Mutations in a minibinder against a bacterial ABM domain protein

The binder covered a patch of its target, a bacterial ABM domain-containing protein, where one face of a helix lay beside a set of strands and loops. The surface mixed exposed nonpolar side chains with charged ones, and the binder, an 87-residue helical protein, met it with its first and third helices. Every statement here about binding was inferred from predicted structures, and neither structures nor outcomes were measured.

Target sequence: MAVKILIKRKFKHGNIQAASRFVINNRSGAMQQPGYISSETLRSIDDKDKILVVSMWENMEAWEAWKNSEIRKANVAELNDYLIGEAEYERYSLGLPLE

Starting binder: MSAEERFERRHIPLSQRIARYILRRARGEPIDEAEVEAEMRRVRAEAEELKTEAERLGLGKDEDYQAMIAYLQTKAASVASNRRLAQ

A model of the two together, with the target as the first chain:
Amino acid sequence: MAVKILIKRKFKHGNIQAASRFVINNRSGAMQQPGYISSETLRSIDDKDKILVVSMWENMEAWEAWKNSEIRKANVAELNDYLIGEAEYERYSLGLPLE
Amino acid sequence: MSAEERFERRHIPLSQRIARYILRRARGEPIDEAEVEAEMRRVRAEAEELKTEAERLGLGKDEDYQAMIAYLQTKAASVASNRRLAQ
């Protein structure tokens, strides 16, 4: 079952431009993983230092394999230097339950 | 607008056109396979144009942007043939 993963990040003031390379590299790495479908990066209108990544995966196993990969962990560790706090993750399956 | 933003503005909609058919198949929605094949052919043609644009923008040697373009070509072909990408 396809899943959507939402990743919410708050950047230290003025740091989004400096972090952009790491965001692009992480997206490129994800695209090479089995089960990747798509993603997009959104910037909050209400908080200029807040970014939302919405990604879609064929199943939770594909997402977990990428999330736990050494490549992603290294990229996230570098990105964390630019953040306030930790990234917040939300996971959704597609559709509403019937009945 | 930066070179990276110009690339992203073209890349994201193409990837979403591919994803639309992946999701329709996953939901069991009726799909006209001839329409899928025609649409994925258009996506692949636009991905080739994006490759040319990336070269013009100075991104053509960048491995990340090469991978993003390769994804479009490979995934669109897979969706059109109803094949899964193998490793």

The target's helix presented Arg21, Ile24, Arg27 and Met31, with Ile37, Glu40 and Met56 on the strands. Each trial mutated the best design so far, called the incumbent, and was compared with it.

Trial 1 combined Q16M and L23M in the first helix with Y65S in the third, and its predicted binding underperformed the starting design's. The binder's Gln16 had hydrogen-bonded to the target's Glu40, while Leu23 had rested on the target's Met56 and Leu94, and Tyr65 on its Ile24. The variant had no reliable pose. Losing a polar partner and an aromatic ring may have hurt, but the mutations could not be judged separately.

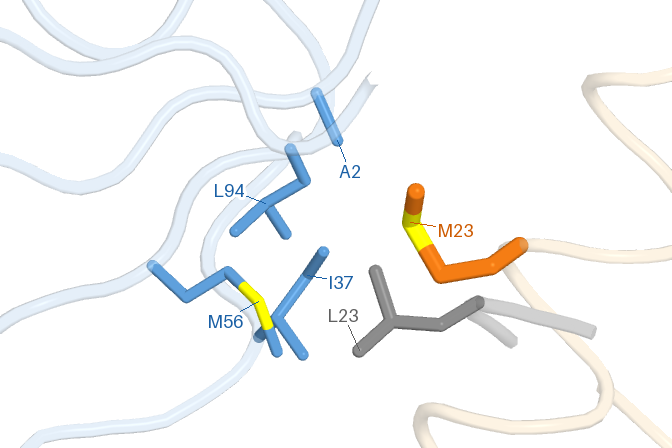
L23M near the target's Met56 and Leu94, with the old side chain gray, the new one orange and target residues blue. Here and below, any dashes link polar atoms that lie close in one sampled model; only those that persist from model to model count as bonds in the text.

Trial 2 made I12T in the first helix, and with it the binder likely ranked above the incumbent. Isoleucine had only grazed the target's Arg27, Ser39 and Glu40. Threonine kept the branched shape and added a hydroxyl that hydrogen-bonded to Arg27, which plausibly suited this polar spot. I12T was carried forward.

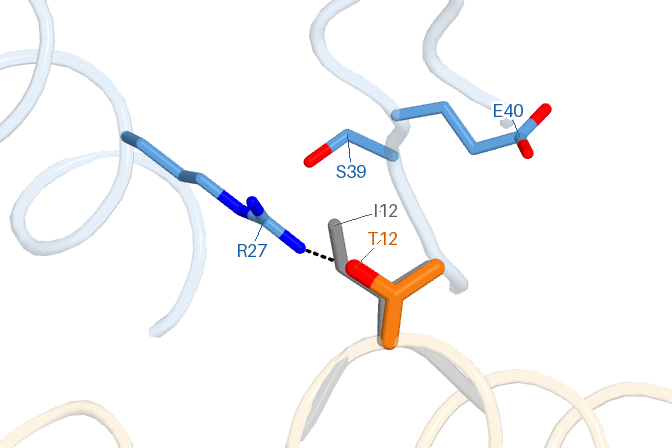
I12T beside the target's Arg27, Ser39 and Glu40.

Trial 3 introduced E8Y, M68W and Y71W, and affinity was expected to fall sharply. The binder's Glu8 had formed a salt bridge with the target's Arg27. In the third helix, Met68 had lain against the target's Ser28 and Met31, and Tyr71 against its Met31 and Tyr36, with a hydrogen bond to its Ile37 backbone. No dependable pose emerged, perhaps because of the lost charge, the bulky tryptophans or both.

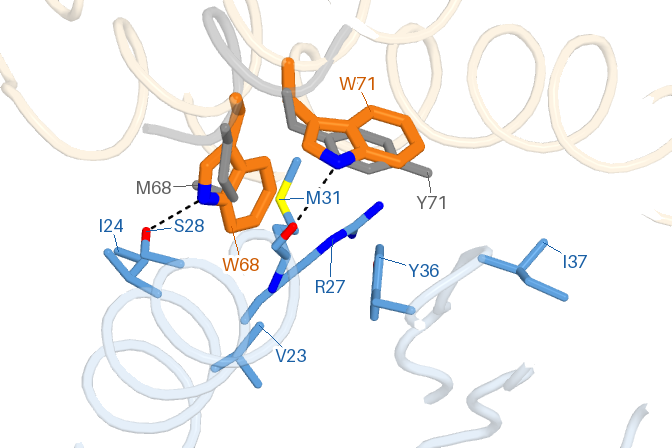
M68W and Y71W near the target's Ser28, Met31, Tyr36 and Ile37.

In trial 4, the modelled binding of the L23W, A67E and M68A variant fell far short of the incumbent's. The binder's Leu23 had contacted the target's Met56, Ala67 had skirted its Ser28 and Gln32, and Met68 had covered its Ser28 and Met31. The variant could not be placed with confidence. Added bulk, a new charge and lost nonpolar surface were all possible causes.

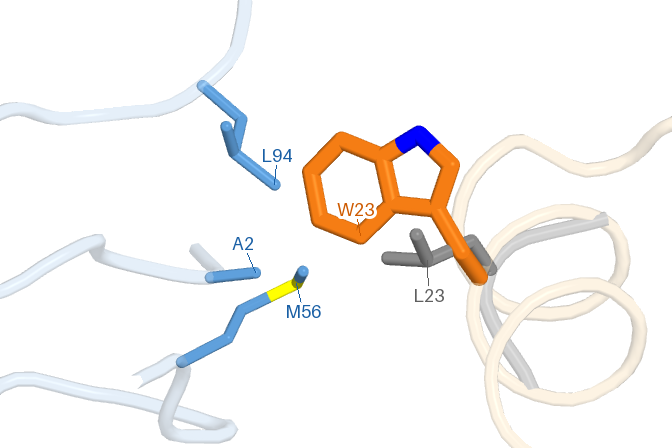
L23W near the target's Met56 and Leu94, with the variant laid onto the earlier pose.

With T12Y, L23Y and K75H in trial 5, the binder likely ranked far below the incumbent. Tyr12 bonded to and leaned on the target's Glu40, giving up threonine's bond to Arg27. Tyr23 reached the target's Leu94 as well as Met56, and His75 lost lysine's faint contact with its Tyr36 and Glu58. Elsewhere the binder's Gln16 lost its hydrogen bond and Met68 some packing, suggesting that the larger rings disturbed the fit.

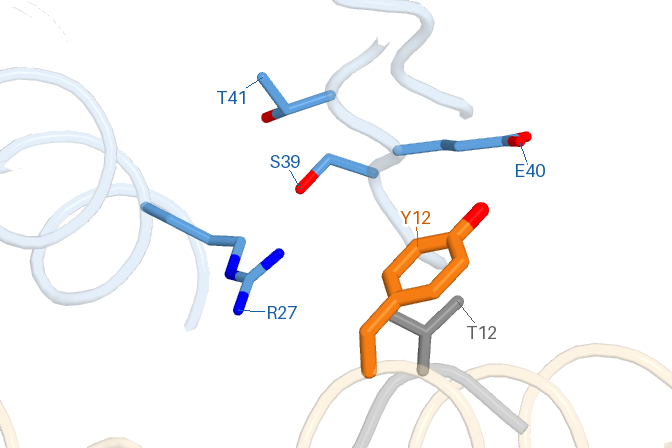
T12Y among the target's Arg27, Ser39, Glu40 and Thr41.

Trial 6 placed S15L in the first helix, and predicted affinity fell. Serine had scarcely reached the target's Ile37 and Ser38, whereas leucine sat against Ser38. The binder's Tyr71 gained a bond to the target's Tyr36 backbone, but Thr12 lost its bond to Arg27. In this background, that loss may have outweighed the new packing.

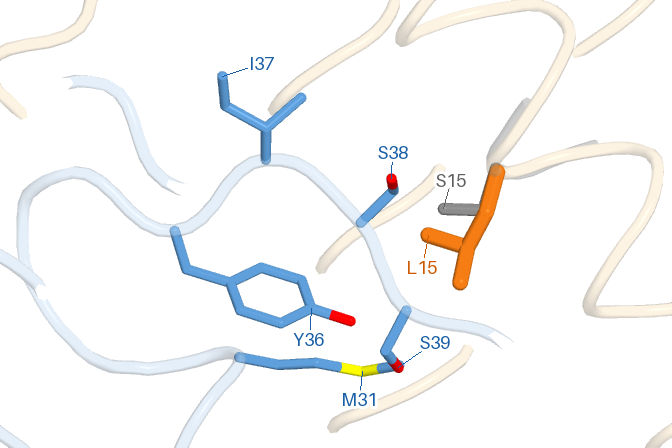
S15L near the target's Met31, Ile37 and Ser38.

In trial 7, the A26L variant was predicted to outperform the incumbent. Alanine, in the first helix, had made no steady contact, while leucine reached the target's Glu58. A glutamate's stem is nonpolar enough to support a leucine, and this extension of the interface apparently counted for more than the loss of the hydrogen bond from the binder's Gln16 to the target's Glu40. A26L was kept.

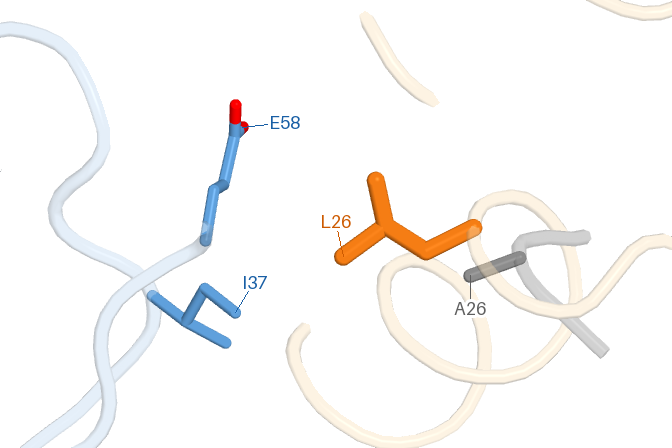
A26L beside the target's Ile37 and Glu58.

With A19L in trial 8, the binder likely ranked well below the incumbent. Alanine had brushed the target's Ile37 and Ser38, and leucine pressed on Ser38. Farther along the same helix, the binder's His11 left the target's Met31, and Thr12 lost both Arg27 and Glu40. The larger side chain may have propped the helix away from the surface.

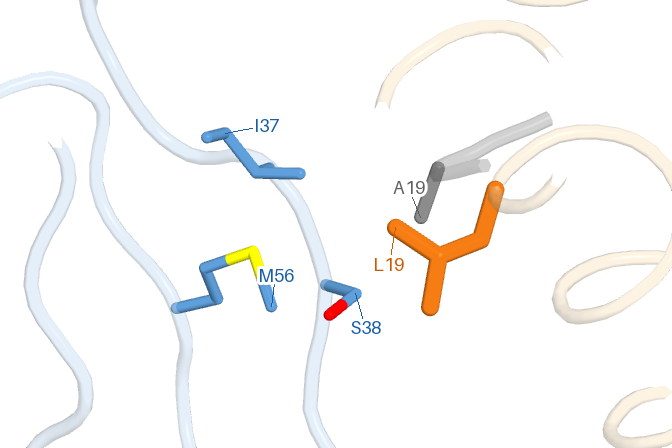
A19L near the target's Ile37, Ser38 and Met56.

Trial 9 brought E4D, E8K and I22V into the first helix, and affinity was expected to drop steeply. The binder's Glu4 had held no steady contact, Glu8 had paired with the target's Arg27, and Ile22 had rested on its Ile37. The pose became uncertain. A lysine facing arginine was a natural suspect, although valine also shortened a nonpolar contact.

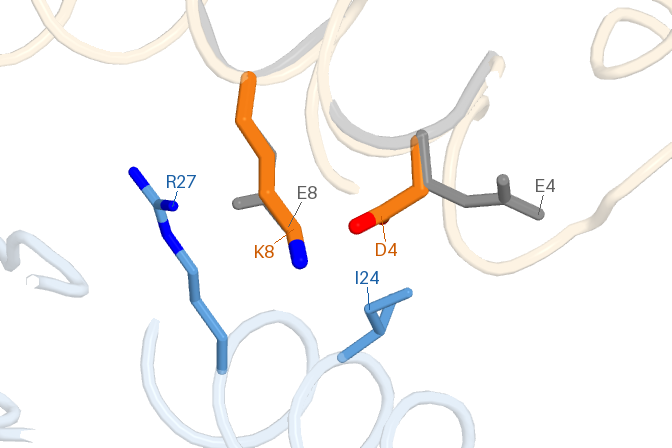
E8K and E4D near the target's Ile24 and Arg27, with the variant laid onto the earlier pose.

In trial 10, the Y65F variant's predicted binding paralleled the incumbent's. Either ring lay against the target's Ile24, so the tyrosine hydroxyl seemed dispensable. The binder's Gln16 regained its bond to the target's Glu40 with no clear benefit, and the incumbent stayed.

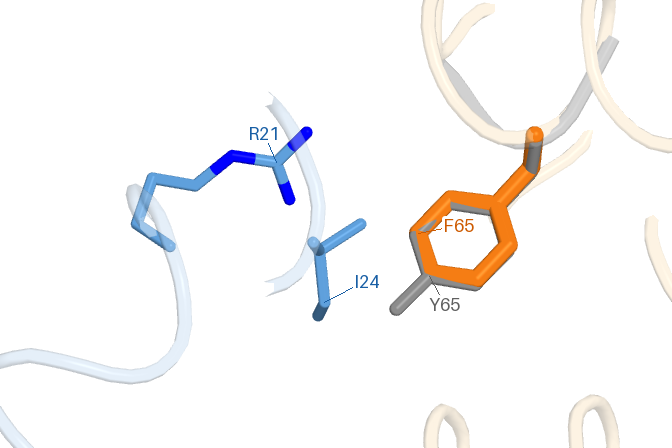
Y65F beside the target's Arg21 and Ile24.

With A34G in trial 11, the binder likely ranked alongside the incumbent. Neither residue, in the second helix, made steady contact with the target. Glycine tends to weaken helices, but no cost showed here, and the mutation was not kept.

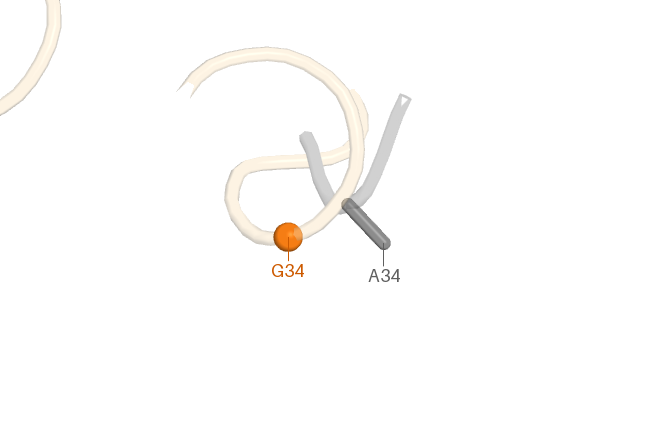
A34G, with no target residue close enough to draw.

Trial 12 combined S15L, R20P and Y65F, and predicted affinity rose. Where serine had hardly touched, Leu15 now met the target's Met31 as well as Ser38, and this time the binder's Thr12 kept its bond. Phe65 stayed on the target's Ile24, which Met68 also reached, and Tyr71 added a bond to the target's Tyr36 backbone. Neither arginine nor proline at binder position 20 made steady contact. Proline might have adjusted the first helix, but it was never tried alone, and A26L had also arrived since S15L was last tested. All three mutations were carried forward, with none individually credited.

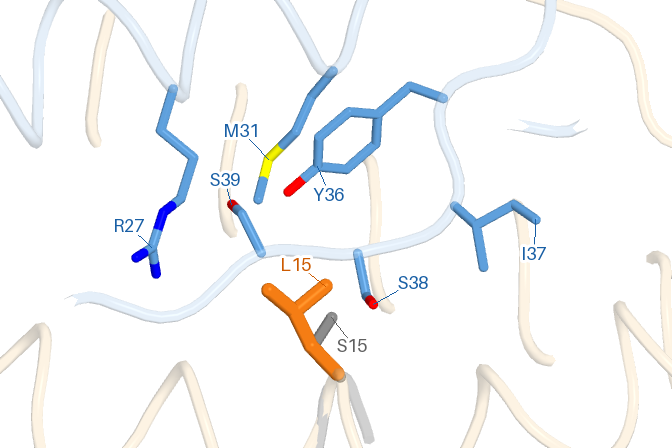
S15L near the target's Arg27, Met31 and Ser38.

In trial 13, the E8D, I22L and M68E variant was predicted to underperform the incumbent by a wide margin. The binder's Glu8 had engaged the target's Ile24 and Arg27, Ile22 its Ile37, and Met68 its Ile24, Ser28 and Met31. No trustworthy pose remained. Aspartate kept the charge with less reach, leucine changed the branching, and glutamate put a charge on a largely nonpolar patch, so any of them could have contributed.

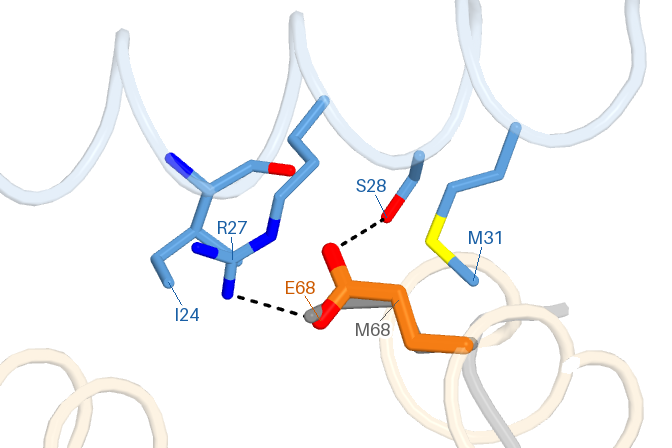
M68E among the target's Ile24, Arg27, Ser28 and Met31.

With L85V in trial 14, the binder likely ranked level with the incumbent, which was retained. The position lay in a loop near the binder's C-terminus, and neither side chain had steady contact with the target.

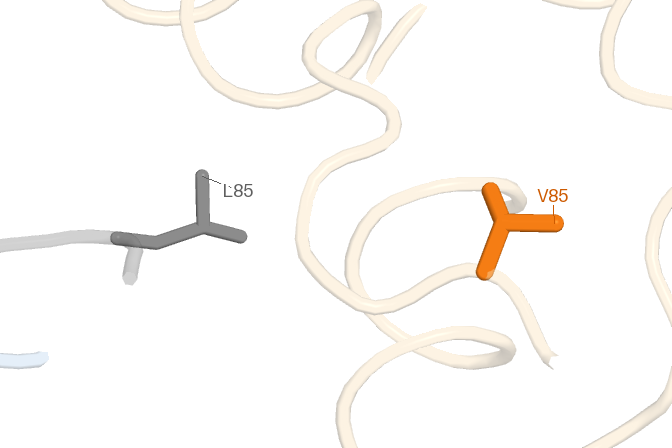
L85V, with the old binder laid onto the new pose and no target residue close enough to draw.

Trial 15 tested A67E alone, and affinity was expected to fall sharply. Alanine had sat lightly by the target's Ser28, Met31 and Gln32. With glutamate the pose shifted, leaving the new side chain just within reach of the target's Arg21. The binder's Asp62 lost its salt bridge to that arginine, and His11 and Thr12 lost packing. The original fit probably could not accommodate a long, charged residue here.

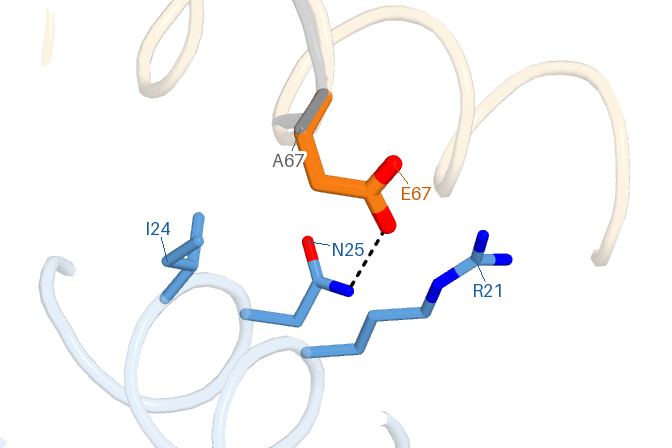
A67E near the target's Arg21, Ile24 and Asn25, with the old binder laid onto the new pose.

In trial 16, the D64L variant's modelled binding lagged far behind the incumbent's. Aspartate, in the third helix, had formed a salt bridge with the target's Arg21 and a hydrogen bond with Ser28, while nestling against Ile24 and Asn25. Leucine is similar in shape but can make neither polar interaction, which probably explained the lack of a credible pose.

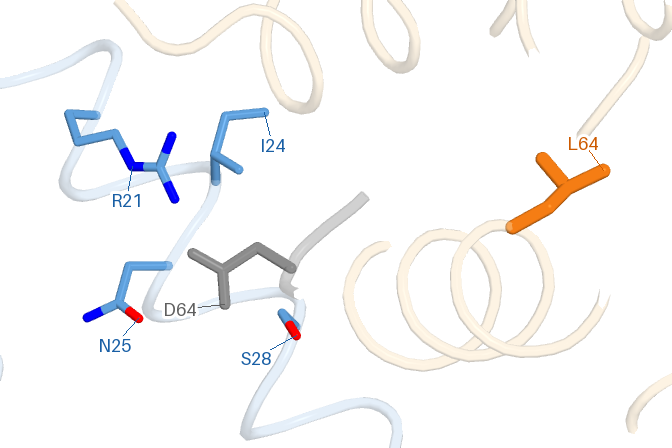
D64L among the target's Arg21, Ile24, Asn25 and Ser28, with the variant laid onto the earlier pose.

With E8R in trial 17, the binder likely ranked far below the incumbent. Glutamate had lain on the target's Ile24 and paired with its Arg27, and the arginine variant found no reliable pose. Repulsion presumably replaced attraction. Tyrosine, lysine and aspartate had also appeared here in poorly ranked variants, consistent with a need for both charge and reach, though only arginine was tested alone.

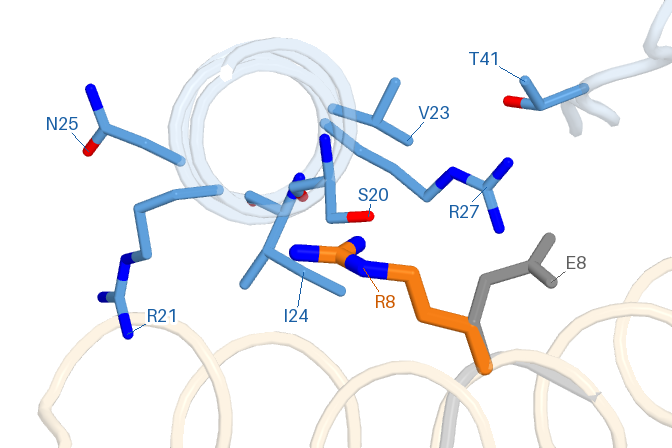
E8R near the target's Arg21, Ile24 and Arg27, with the variant laid onto the earlier pose.

Trial 18 made E63M in the third helix, and predicted affinity dropped steeply. Glutamate had only skimmed the target's Ser28, and methionine made no steady contact. The binder's Asp64 lost its bond to Ser28, and Leu15 slipped off the target's Met31. The effect may have been indirect, as the position's own contacts did not explain it.

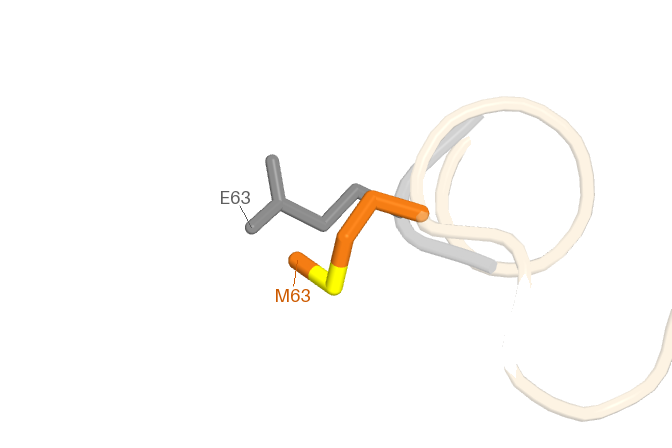
E63M, with no target residue close enough to draw.

In trial 19, the T12I, P20R and F65Y variant, which restored three starting residues, was predicted to bind far less well than the incumbent. Ile12 still touched the target's Glu40 but could not hydrogen-bond to Arg27. Binder position 20 remained out of contact, and Tyr65 stayed on the target's Ile24, which the binder's Glu4 no longer reached. The lost hydroxyl fitted the result of trial 2, but removing the proline could also have mattered.

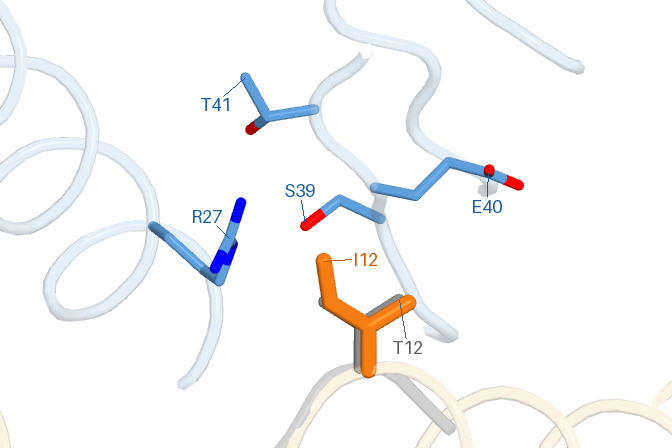
T12I beside the target's Arg27, Ser39, Glu40 and Thr41.

The best design overall came from trial 12 and carried I12T, S15L, R20P, A26L and Y65F. Its interface was modelled with confidence, and its predicted binding was far better than the starting design's.

Final binder: MSAEERFERRHTPLLQRIAPYILRRLRGEPIDEAEVEAEMRRVRAEAEELKTEAERLGLGKDEDFQAMIAYLQTKAASVASNRRLAQ

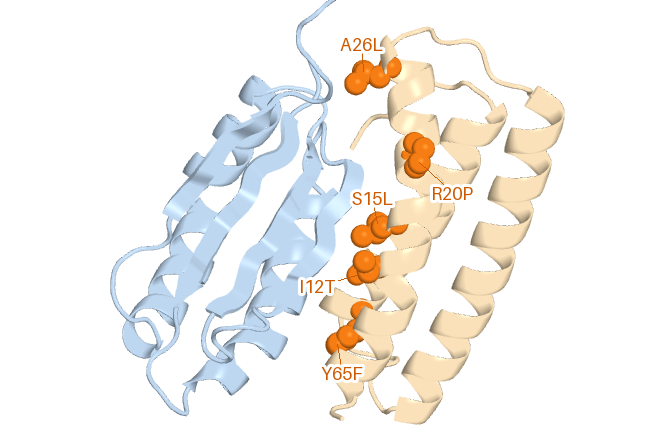
The final complex, with the target pale blue, the binder pale orange and side chains that differ from the start as orange spheres.

The predictions favored a binder that answered the target's arginines with acidic and polar side chains. Glu8 and the small hydroxyl-bearing Thr12 served the target's Arg27, while Asp64, joined by Asp62, served its Arg21. Single mutations supported binder positions 8, 12 and 64 most directly.

Around these, the models favored nonpolar cover. The binder's Phe65 and Met68 lay on the target's Ile24, with tyrosine about as good at 65, and His11, Leu15, Met68 and Tyr71 gathered around its Met31. Toward the strands, the binder's Ile22, Leu23 and Leu26 covered the target's Ile37, Met56, Leu94 and Glu58. Leu26 helped on its own, Leu15 was favored only in combination, and binder positions 22, 23, 68 and 71 were never changed singly.

The predictions argued against a positive charge at binder position 8, a nonpolar replacement for Asp64 or Glu63, and leucine at 19 or glutamate at 67, where small alanines fitted better. Added packing tended to be favored only when the polar contacts with the target's arginines survived it.